A nanobody against a mixed polar and nonpolar face of a WYL domain

The site on this WYL domain-containing protein from Bacteroidota posed a problem of mixed chemistry. Nonpolar side chains lay among carboxylates, next to glycine-containing loops with exposed backbone. A binder had to cover the nonpolar surface without stripping water from polar groups that it could not pair.

Target sequence: MIALLTDAIQSQLLIEFEYDGGLRVVEPHCHGTSSKGNHVLRAYQVDGYSSTGKMGWKLYDVSKITSITVQEEKFLTLRPDYSRGDKGMVSIYHEL

Starting nanobody: EVQLVESGGGLVQAGGSLRLSCVASGITFKRFAHAWYRQPPGNERDWVATINRYGTNYADSVKGRFTVSRDNAKNTLYLQMNSLEPEDTATYYCWDAYHDIWGQGTLVTVSS

This is the structural model for those sequences.
């Protein structure tokens, strides 16, 4: 999982996965460890299920991610409100 | 370059209906989410509706009155607005999630 997410972030590739009973398509920007010790992924959701109906920034618990696939589609630019050093993470494995 | 062009806005009396269209040019719609947002005068841009592969979702304030749809073969997103109220007065924008692009907006004015 760590290597897969690192490669997807480095290559700026979309990823698709199941999360909380719904499929998500996201732009992975950063992953690391939260203050609770959970592996977390900061990603911008562009398609799929959302409990609020809104696309945009999400913080995913990687332990709840299943059926993950790296897509052929790339995102060429980072989202304008993305910031390095995600404050939801105490340690960062990889960030854009 | 991708452009999104909204149309169908105008002046309508309360209780009336309008249908907005958003046409993409320069590219085809991708398989990803599309949405309508609106910006009331003097306020922030608010989410209205999203359409994606799972179906549609609506803000509580428009549920039952608005319907979003799309025709990917025509690169067109639609918003059917029924039972319009003065608080629906806003500039309506379409958004393509994948390309992160917005249209120029179309003004909807609902008079009492």
């Amino acid at each position: 999982m760590i290597a897969l997410l690192t490669d997807a972030i480095q290559s700026q590739l979309l990823i698709e996965f199941e999360y909380d009973g719904g499929l998500r398509v996201v732009e992975p920007h950063c992953h690391g460890t939260s203050s609770k010790g959970n592996h977390v992924l900061r990603a911008y959701q562009v398609d799929g299920y959302s409990s609020t109906g809104k696309m945009g920034w999400k913080l995913y618990d990687v332990s709840k991610i299943t059926s993950i696939t790296v897509q052929e589609e790339k995102f060429l630019t980072l989202r304008p409100d993305y910031s390095r050093g995600d404050k939801g993470m105490v340690s960062i494995y990889h960030e854009l | 370059e991708v452009q999104l062009v909204e149309s169908g806005g105008g002046l309508v009396q309360a209780g009336g209906s309008l249908r907005l269209s958003c046409v993409a040019s320069g590219i085809t719609f991708k398989r990803f989410a599309h949405a309508w947002y609106r910006q009331p005068p003097g306020n922030e841009r608010d989410w209205v509706a999203t359409i994606n592969r799972y179906g549609t979702n609506y803000a509580d304030s428009v549920k039952g009155r608005f319907t979003v749809s799309r025709d990917n073969a025509k690169n067109t997103l639609y918003l059917q607005m029924n039972s319009l109220e003065p608080e629906d007065t806003a500039t309506y924008y379409c958004w393509d999630a994948y390309h992160d692009i917005w249209g120029q907006g179309t003004l909807v004015t609902v008079s009492s």

Residues were numbered sequentially along each chain, without an antibody numbering scheme. All structures and effects were computed, so each verdict came from a structure prediction and none from an assay.

In the starting model, the nanobody's first binding loop, CDR1, placed R31 against target E16 and E73 and F32 against target L14, V25 and V46. CDR2 followed the target loop from G48 to G53, with binder R53 paired to target E16 and D47. CDR3 reached target Y44, M55, K74 and R79. Each candidate was compared with the incumbent, the best design up to that point.

For R31H/D100E, the predicted effect was strongly negative. Binder R31 had formed salt bridges with target E16 and E73, and binder D100 another with target R79. Histidine is shorter than arginine and mostly neutral, while glutamate keeps the charge of aspartate at a longer reach. Lost ion pairing was plausible, but the candidate had no reliable pose in which to check it.

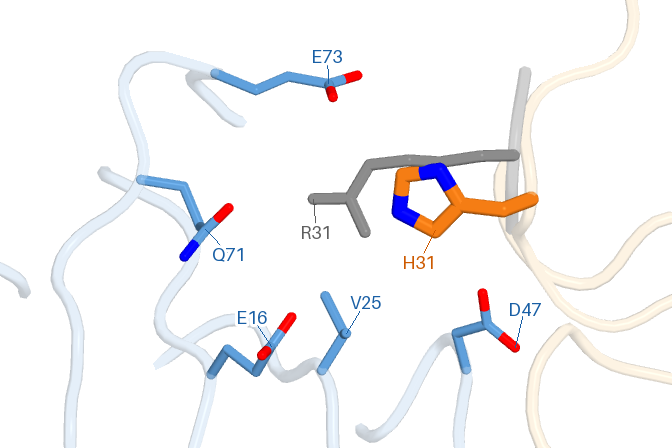
R31H near target E16, Q71 and E73, with the old side chain in gray, the new one in orange and target residues in blue. Dashes in these pictures mark polar contacts in a single prediction; the discussion ignores those that don't recur across predictions.

Predicted affinity fell sharply with R31K/F32L. Lysine kept the charge at binder position 31 but lacked arginine's broad hydrogen-bonding group, and leucine offered less surface than the ring that had covered target L14, V25 and V46. The model could not place this candidate with confidence, and either substitution could have been responsible.

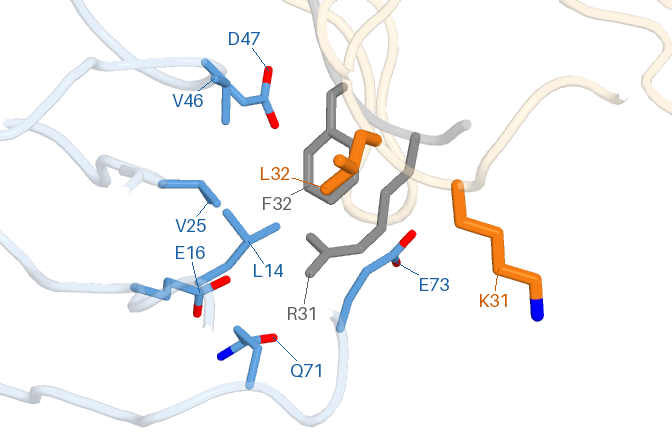
F32L and R31K beside target L14, E16, V46 and E73.

F29L/N57G was computed to be favorable and became the incumbent. Binder position 29, in CDR1, made no steady target contact with either side chain. In CDR2, N57 had rested on target G53, whereas glycine only grazed T52 and G53. Binder R31 also lost its bonds to target E16 and Q71, and F32 its contact with V25. These contacts did not explain the gain.

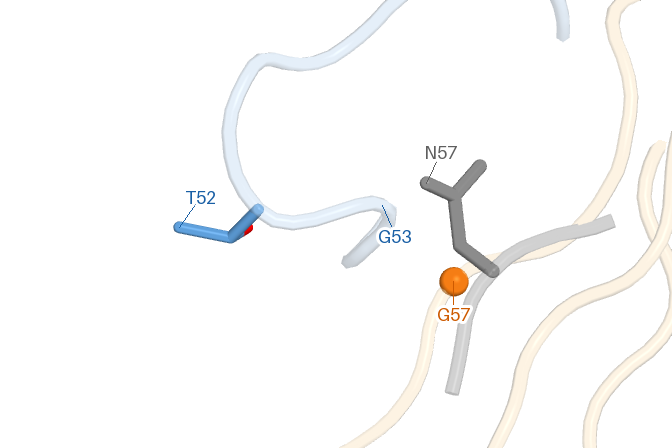
N57G next to target T52 and G53.

The pair Y54R/Y98V had a strongly negative predicted effect, with no dependable pose. Binder Y54 had lain on target L23 and G48, while Y98, in CDR3, had covered L14 and hydrogen-bonded to the backbone of K74. A charge on the first patch might have been costly, as might a side chain too short to span the second.

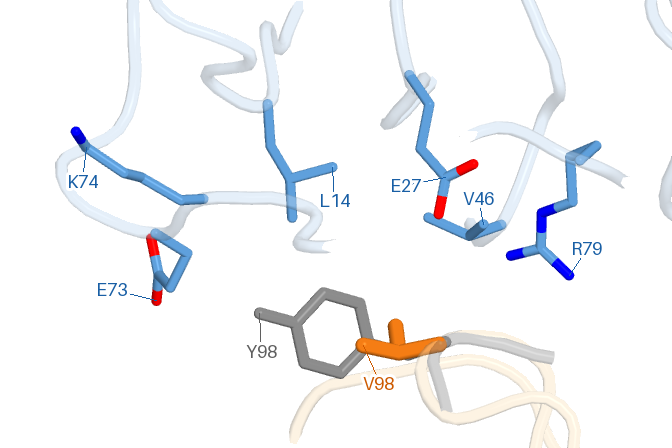
Y98V among target L14, E27, E73 and K74.

With T50V/Y58V, predicted affinity fell. Valine at binder position 50 still touched target G53 but lacked the hydroxyl with which threonine had bonded to its backbone. At position 58, a faint contact with target T52 disappeared. The lost hydrogen bond was the likelier cause, although the two substitutions were never separated.

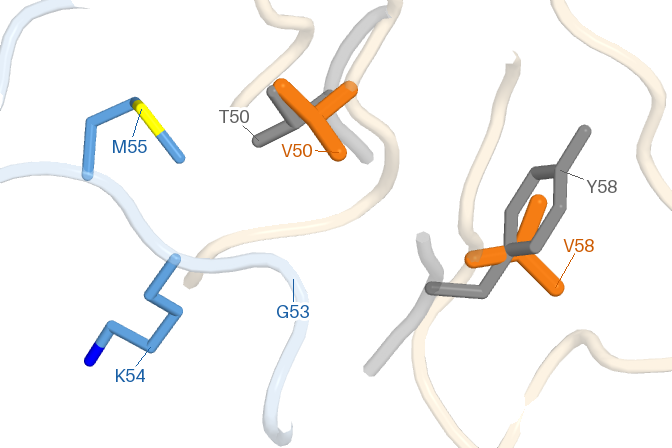
T50V and Y58V, shown with target G53, K54 and M55.

Y98E, made alone, was computed to be highly unfavorable and left no credible pose. It replaced the binder ring on target L14 with a carboxylate, near target E27 and E73. Charge repulsion and lost packing were both reasonable inferences.

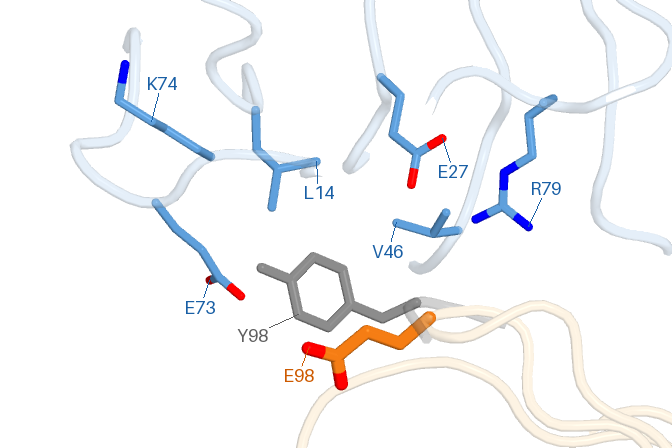
Y98E in relation to target L14, E27 and E73.

A large fall in predicted affinity followed F32L/D100I. The candidate gave up the binder's aromatic ring on target L14, V46 and D47, along with the carboxylate that paired with target R79. No trustworthy complex emerged, and the cost could not be divided between the two.

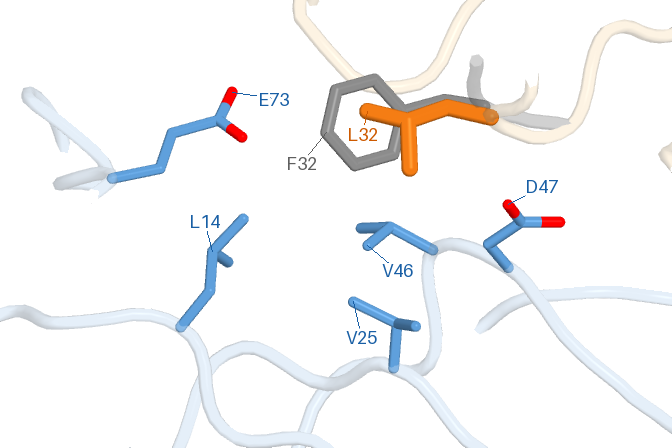
F32L facing target L14, V25, V46 and D47.

The predicted effect of A33Y was severely negative. Binder A33 had made a backbone-to-backbone hydrogen bond with target V46 while its methyl group touched M55. Such a bond requires the chains to approach closely, so tyrosine probably had no room, though the uncertain pose could not confirm a clash.

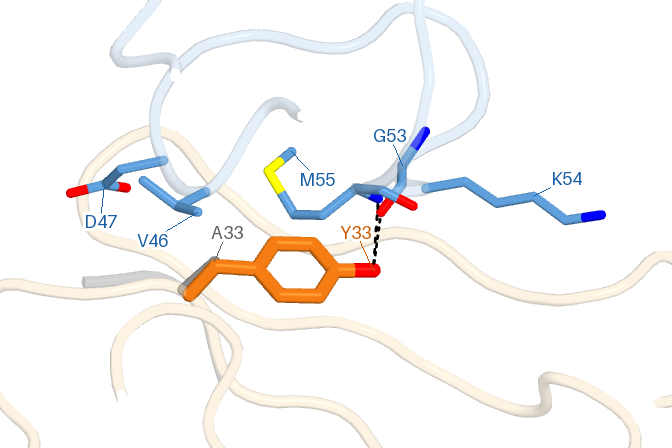
A33Y beside target V46, D47 and M55.

F32H was computed to be unfavorable. Phenylalanine had packed against target L14, V46 and D47, but histidine only brushed D47 and E73. Binder A33 gained contact with target D47 while losing its backbone bond to V46, and R31 lost its salt bridge to E73. The smaller, more polar ring apparently seated CDR1 less well.

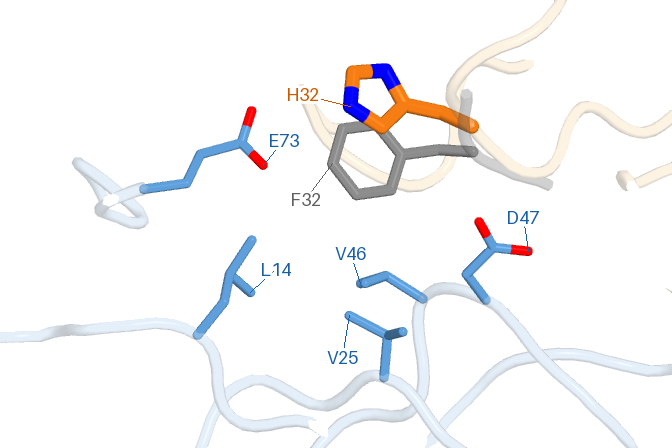
F32H with target L14, V46, D47 and E73.

Under F32L/Y54F/G57A/A97K, predicted affinity dropped steeply and the pose became unreliable. The two CDR2 substitutions were chemically modest. The others again removed the ring at binder position 32 and put a long cation where A97 had fitted against target V46, close to the positive R79. Those two were the more natural suspects, but neither was isolated.

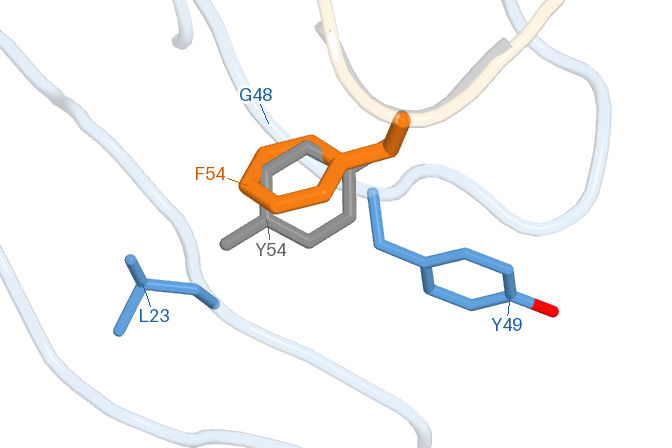
Y54F near target L23, G48 and Y49, with the variant laid onto the earlier design's pose.

Y98R raised predicted affinity and was carried forward as the new incumbent. Like tyrosine, the binder's arginine lay on target L14 and hydrogen-bonded to the backbone of K74, although the backbone bond from this position to target R79 was no longer seen. No salt bridge appeared in this model. Still, the contrast with glutamate suggested that a long, positive side chain suited the neighborhood of target E27 and E73.

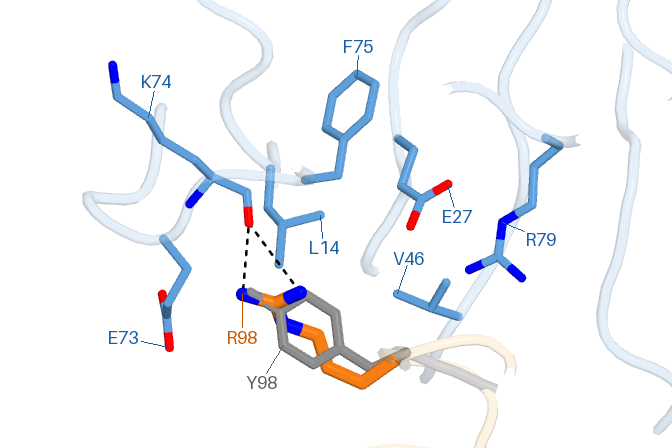
Y98R among target L14, E27, E73 and K74.

The combination F32W/N52D/G57R/Y58W was computed to be very unfavorable. Binder N52 had hydrogen-bonded to target D47 and the backbone of G48, so aspartate there risked setting like charges together. The other substitutions all added bulk, including at the closely packed position 32. Without a credible pose, these remained conjectures.

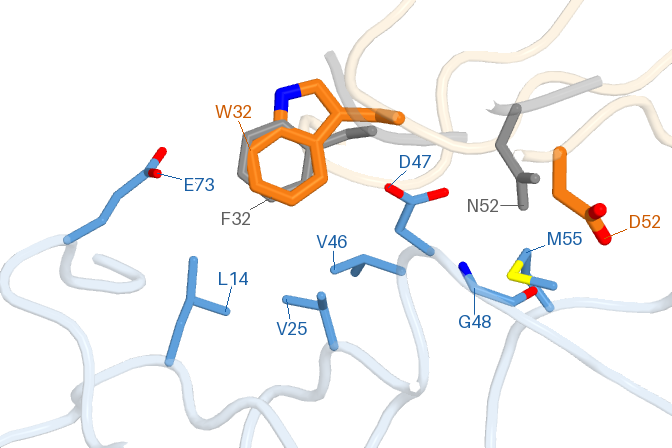
F32W and N52D beside target L14, V46, D47 and G48.

For G57D, the predicted effect was negative. The aspartate packed on target G53, which glycine had scarcely touched, and binder R53 and A97 gained contacts with target L23 and M55, respectively. Across the interface, however, binder D100 lost its salt bridge with target R79. A small shift of the whole binder may have cost more than the new contacts returned.

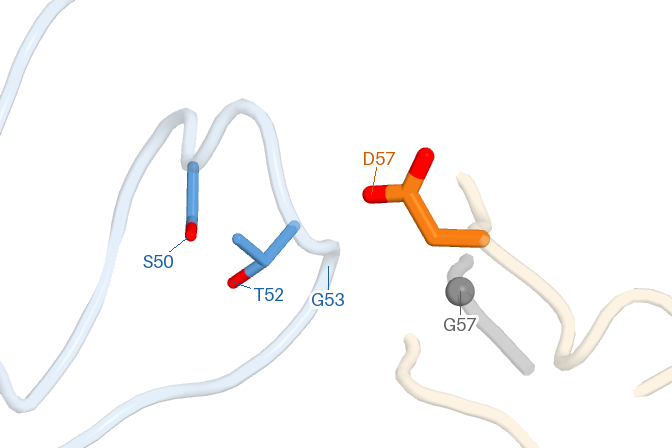
G57D near target S50, T52 and G53.

F32Y/N52T/Y54V/G57D was computed to be favorable, and all four substitutions passed into the incumbent. Binder Y32 kept the ring on target L14 and V46 and added a hydrogen bond to E73. T52 traded asparagine's hydrogen bonds for packing on target G48, V54 touched L23, G48 and Y49, and D57 rested on G53. Binder R98 now paired with target E27, while W95 left Y44 and D100 lost its salt bridge to R79. Since G57D alone had been unfavorable, the gain probably came from the other three or from their joint fit.

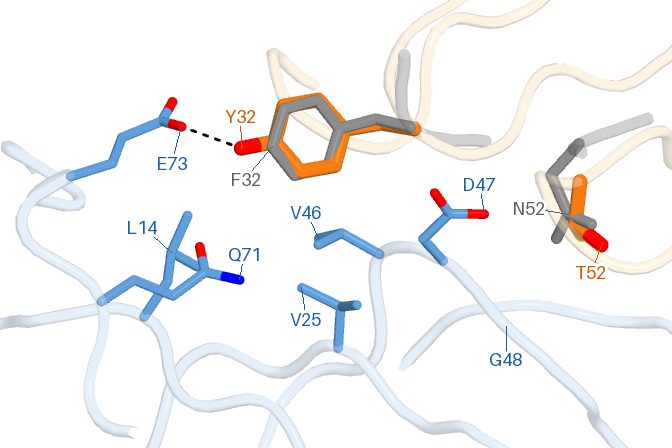
F32Y and N52T with target L14, V46, G48 and E73.

Predicted affinity fell a long way with Y32F/V54N/R98Q/D100F. Binder R98 had packed on target L14, V46 and F75, formed salt bridges with E27 and E73, and bonded to the backbone of K74. Glutamine kept only the main-chain bond to R79. Binder F32 lost the hydrogen bond to target E73, N54 lost L23 and Y49, and F100 hardly reached R79. The stripped contacts at position 98 were the most conspicuous loss, though not an isolated one.

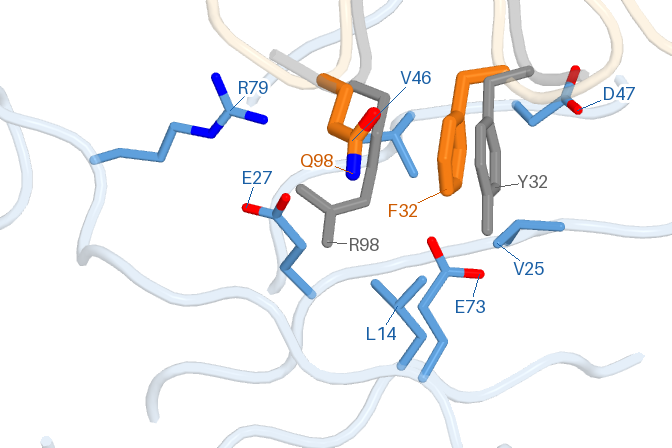
Y32F and R98Q near target L14, E27, V46 and E73.

H34M was computed to be neutral, and the incumbent stayed. Neither side chain at this CDR1 position made steady contact with the target. Nearby contacts were reshuffled, with binder R53 gaining a salt bridge to target D47 and V54 losing Y49, to no net effect.

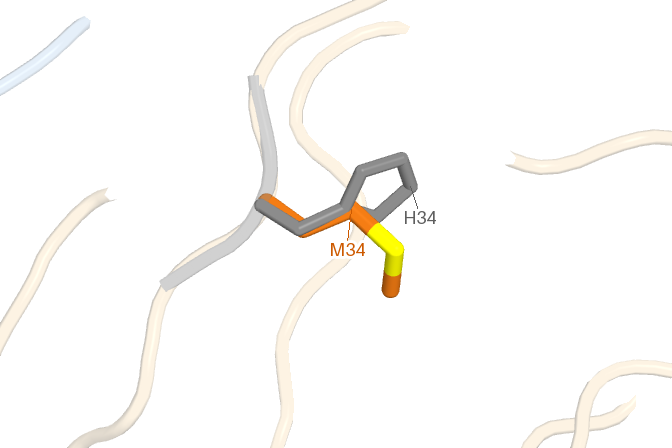
H34M, with no target residue close enough to be drawn.

The predicted effect of A33G/T52K/V54D/R98D was heavily negative, and no reliable pose remained. Aspartate reversed the binder charge facing target E27 and E73, echoing Y98E. The candidate also removed the methyl group on target M55 and put charges on the uncharged patch around L23 and G48, so several causes were possible.

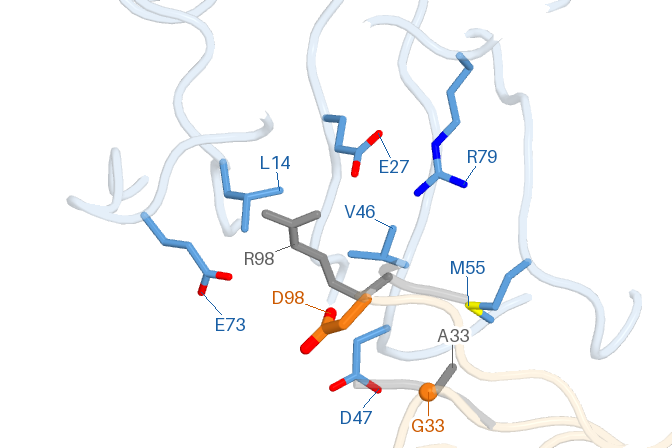
R98D and A33G near target E27, V46, M55 and E73, with the variant laid onto the earlier design's pose.

D100L lowered predicted affinity. The binder's aspartate had by then only skimmed target R79, whereas leucine packed on R79 and P80. More contact was evidently not enough, perhaps because an acid still offered some attraction to the arginine at this edge of the interface.

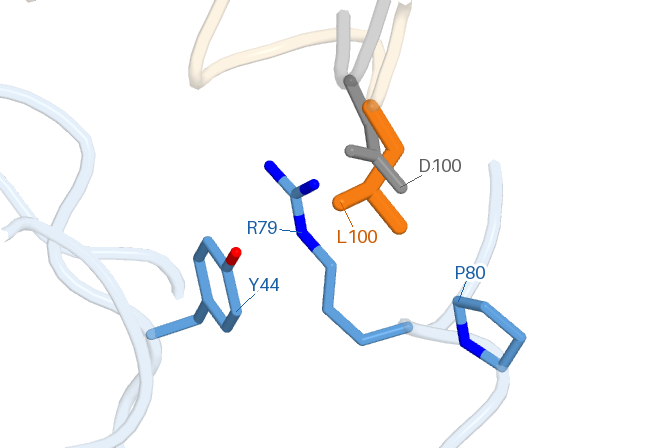
D100L beside target Y44, R79 and P80.

With H34M/H99R, predicted affinity was essentially unchanged, and neither substitution was kept. Neither binder position held a steady target contact before or after, and only small rearrangements occurred elsewhere. A positive charge at position 99 thus showed none of the benefit seen next door at 98, presumably because it had no partner within reach.

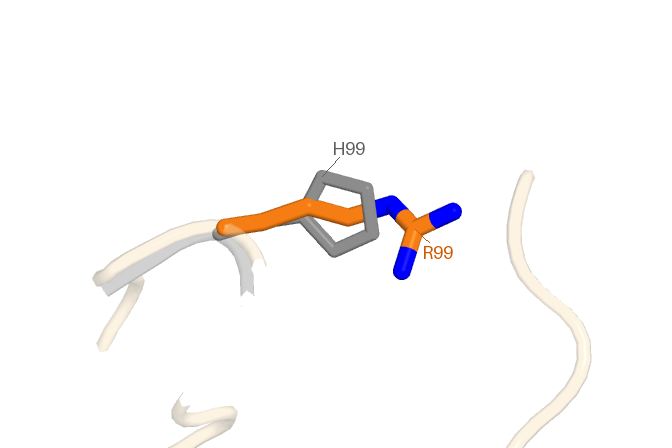
H99R, with no target residue near enough to be shown.

The best design overall carried F29L/F32Y/N52T/Y54V/N57D/Y98R. It was computed to be far more favorable than the starting nanobody, although its modelled interface was only moderately confident.

Final nanobody: EVQLVESGGGLVQAGGSLRLSCVASGITLKRYAHAWYRQPPGNERDWVATITRVGTDYADSVKGRFTVSRDNAKNTLYLQMNSLEPEDTATYYCWDARHDIWGQGTLVTVSS

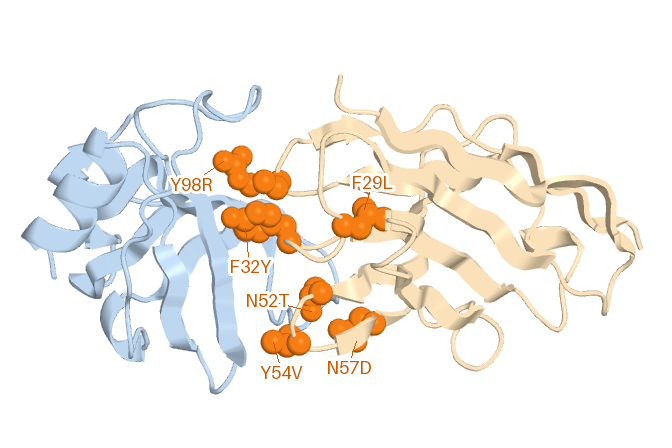
The whole final complex, with the target in pale blue, the binder in pale orange and side chains that differ from the start as orange spheres.

The predictions favored a binder that covered target L14 and V46 while pairing the acids around them. Arginine at binder position 98 did both and had the clearest individual support. Position 32 was best served by a six-membered aromatic ring, with tyrosine also reaching target E73, and position 33 by a small side chain that allowed the backbone bond to V46. Binder R31 and R53 supplied cations for target E73 and E16. Along the target loop from G48 to G53, the favored design used a hydroxyl at binder position 50 and compact, uncharged residues at 52 and 54, with framework W47 on target G53 and K54 and with W95 and A97 on M55.

The predictions disfavored an acid at binder position 98, bulk at 33, histidine at 32 and leucine in place of D100. Leucine at 32 and charges at 52 or 54 appeared only in strongly unfavorable combinations, which made them suspect without proving them responsible. Aspartate at 57 was disfavored alone and retained only in company, while the substitutions tried at 34 and 99, away from the target, offered no predicted gain.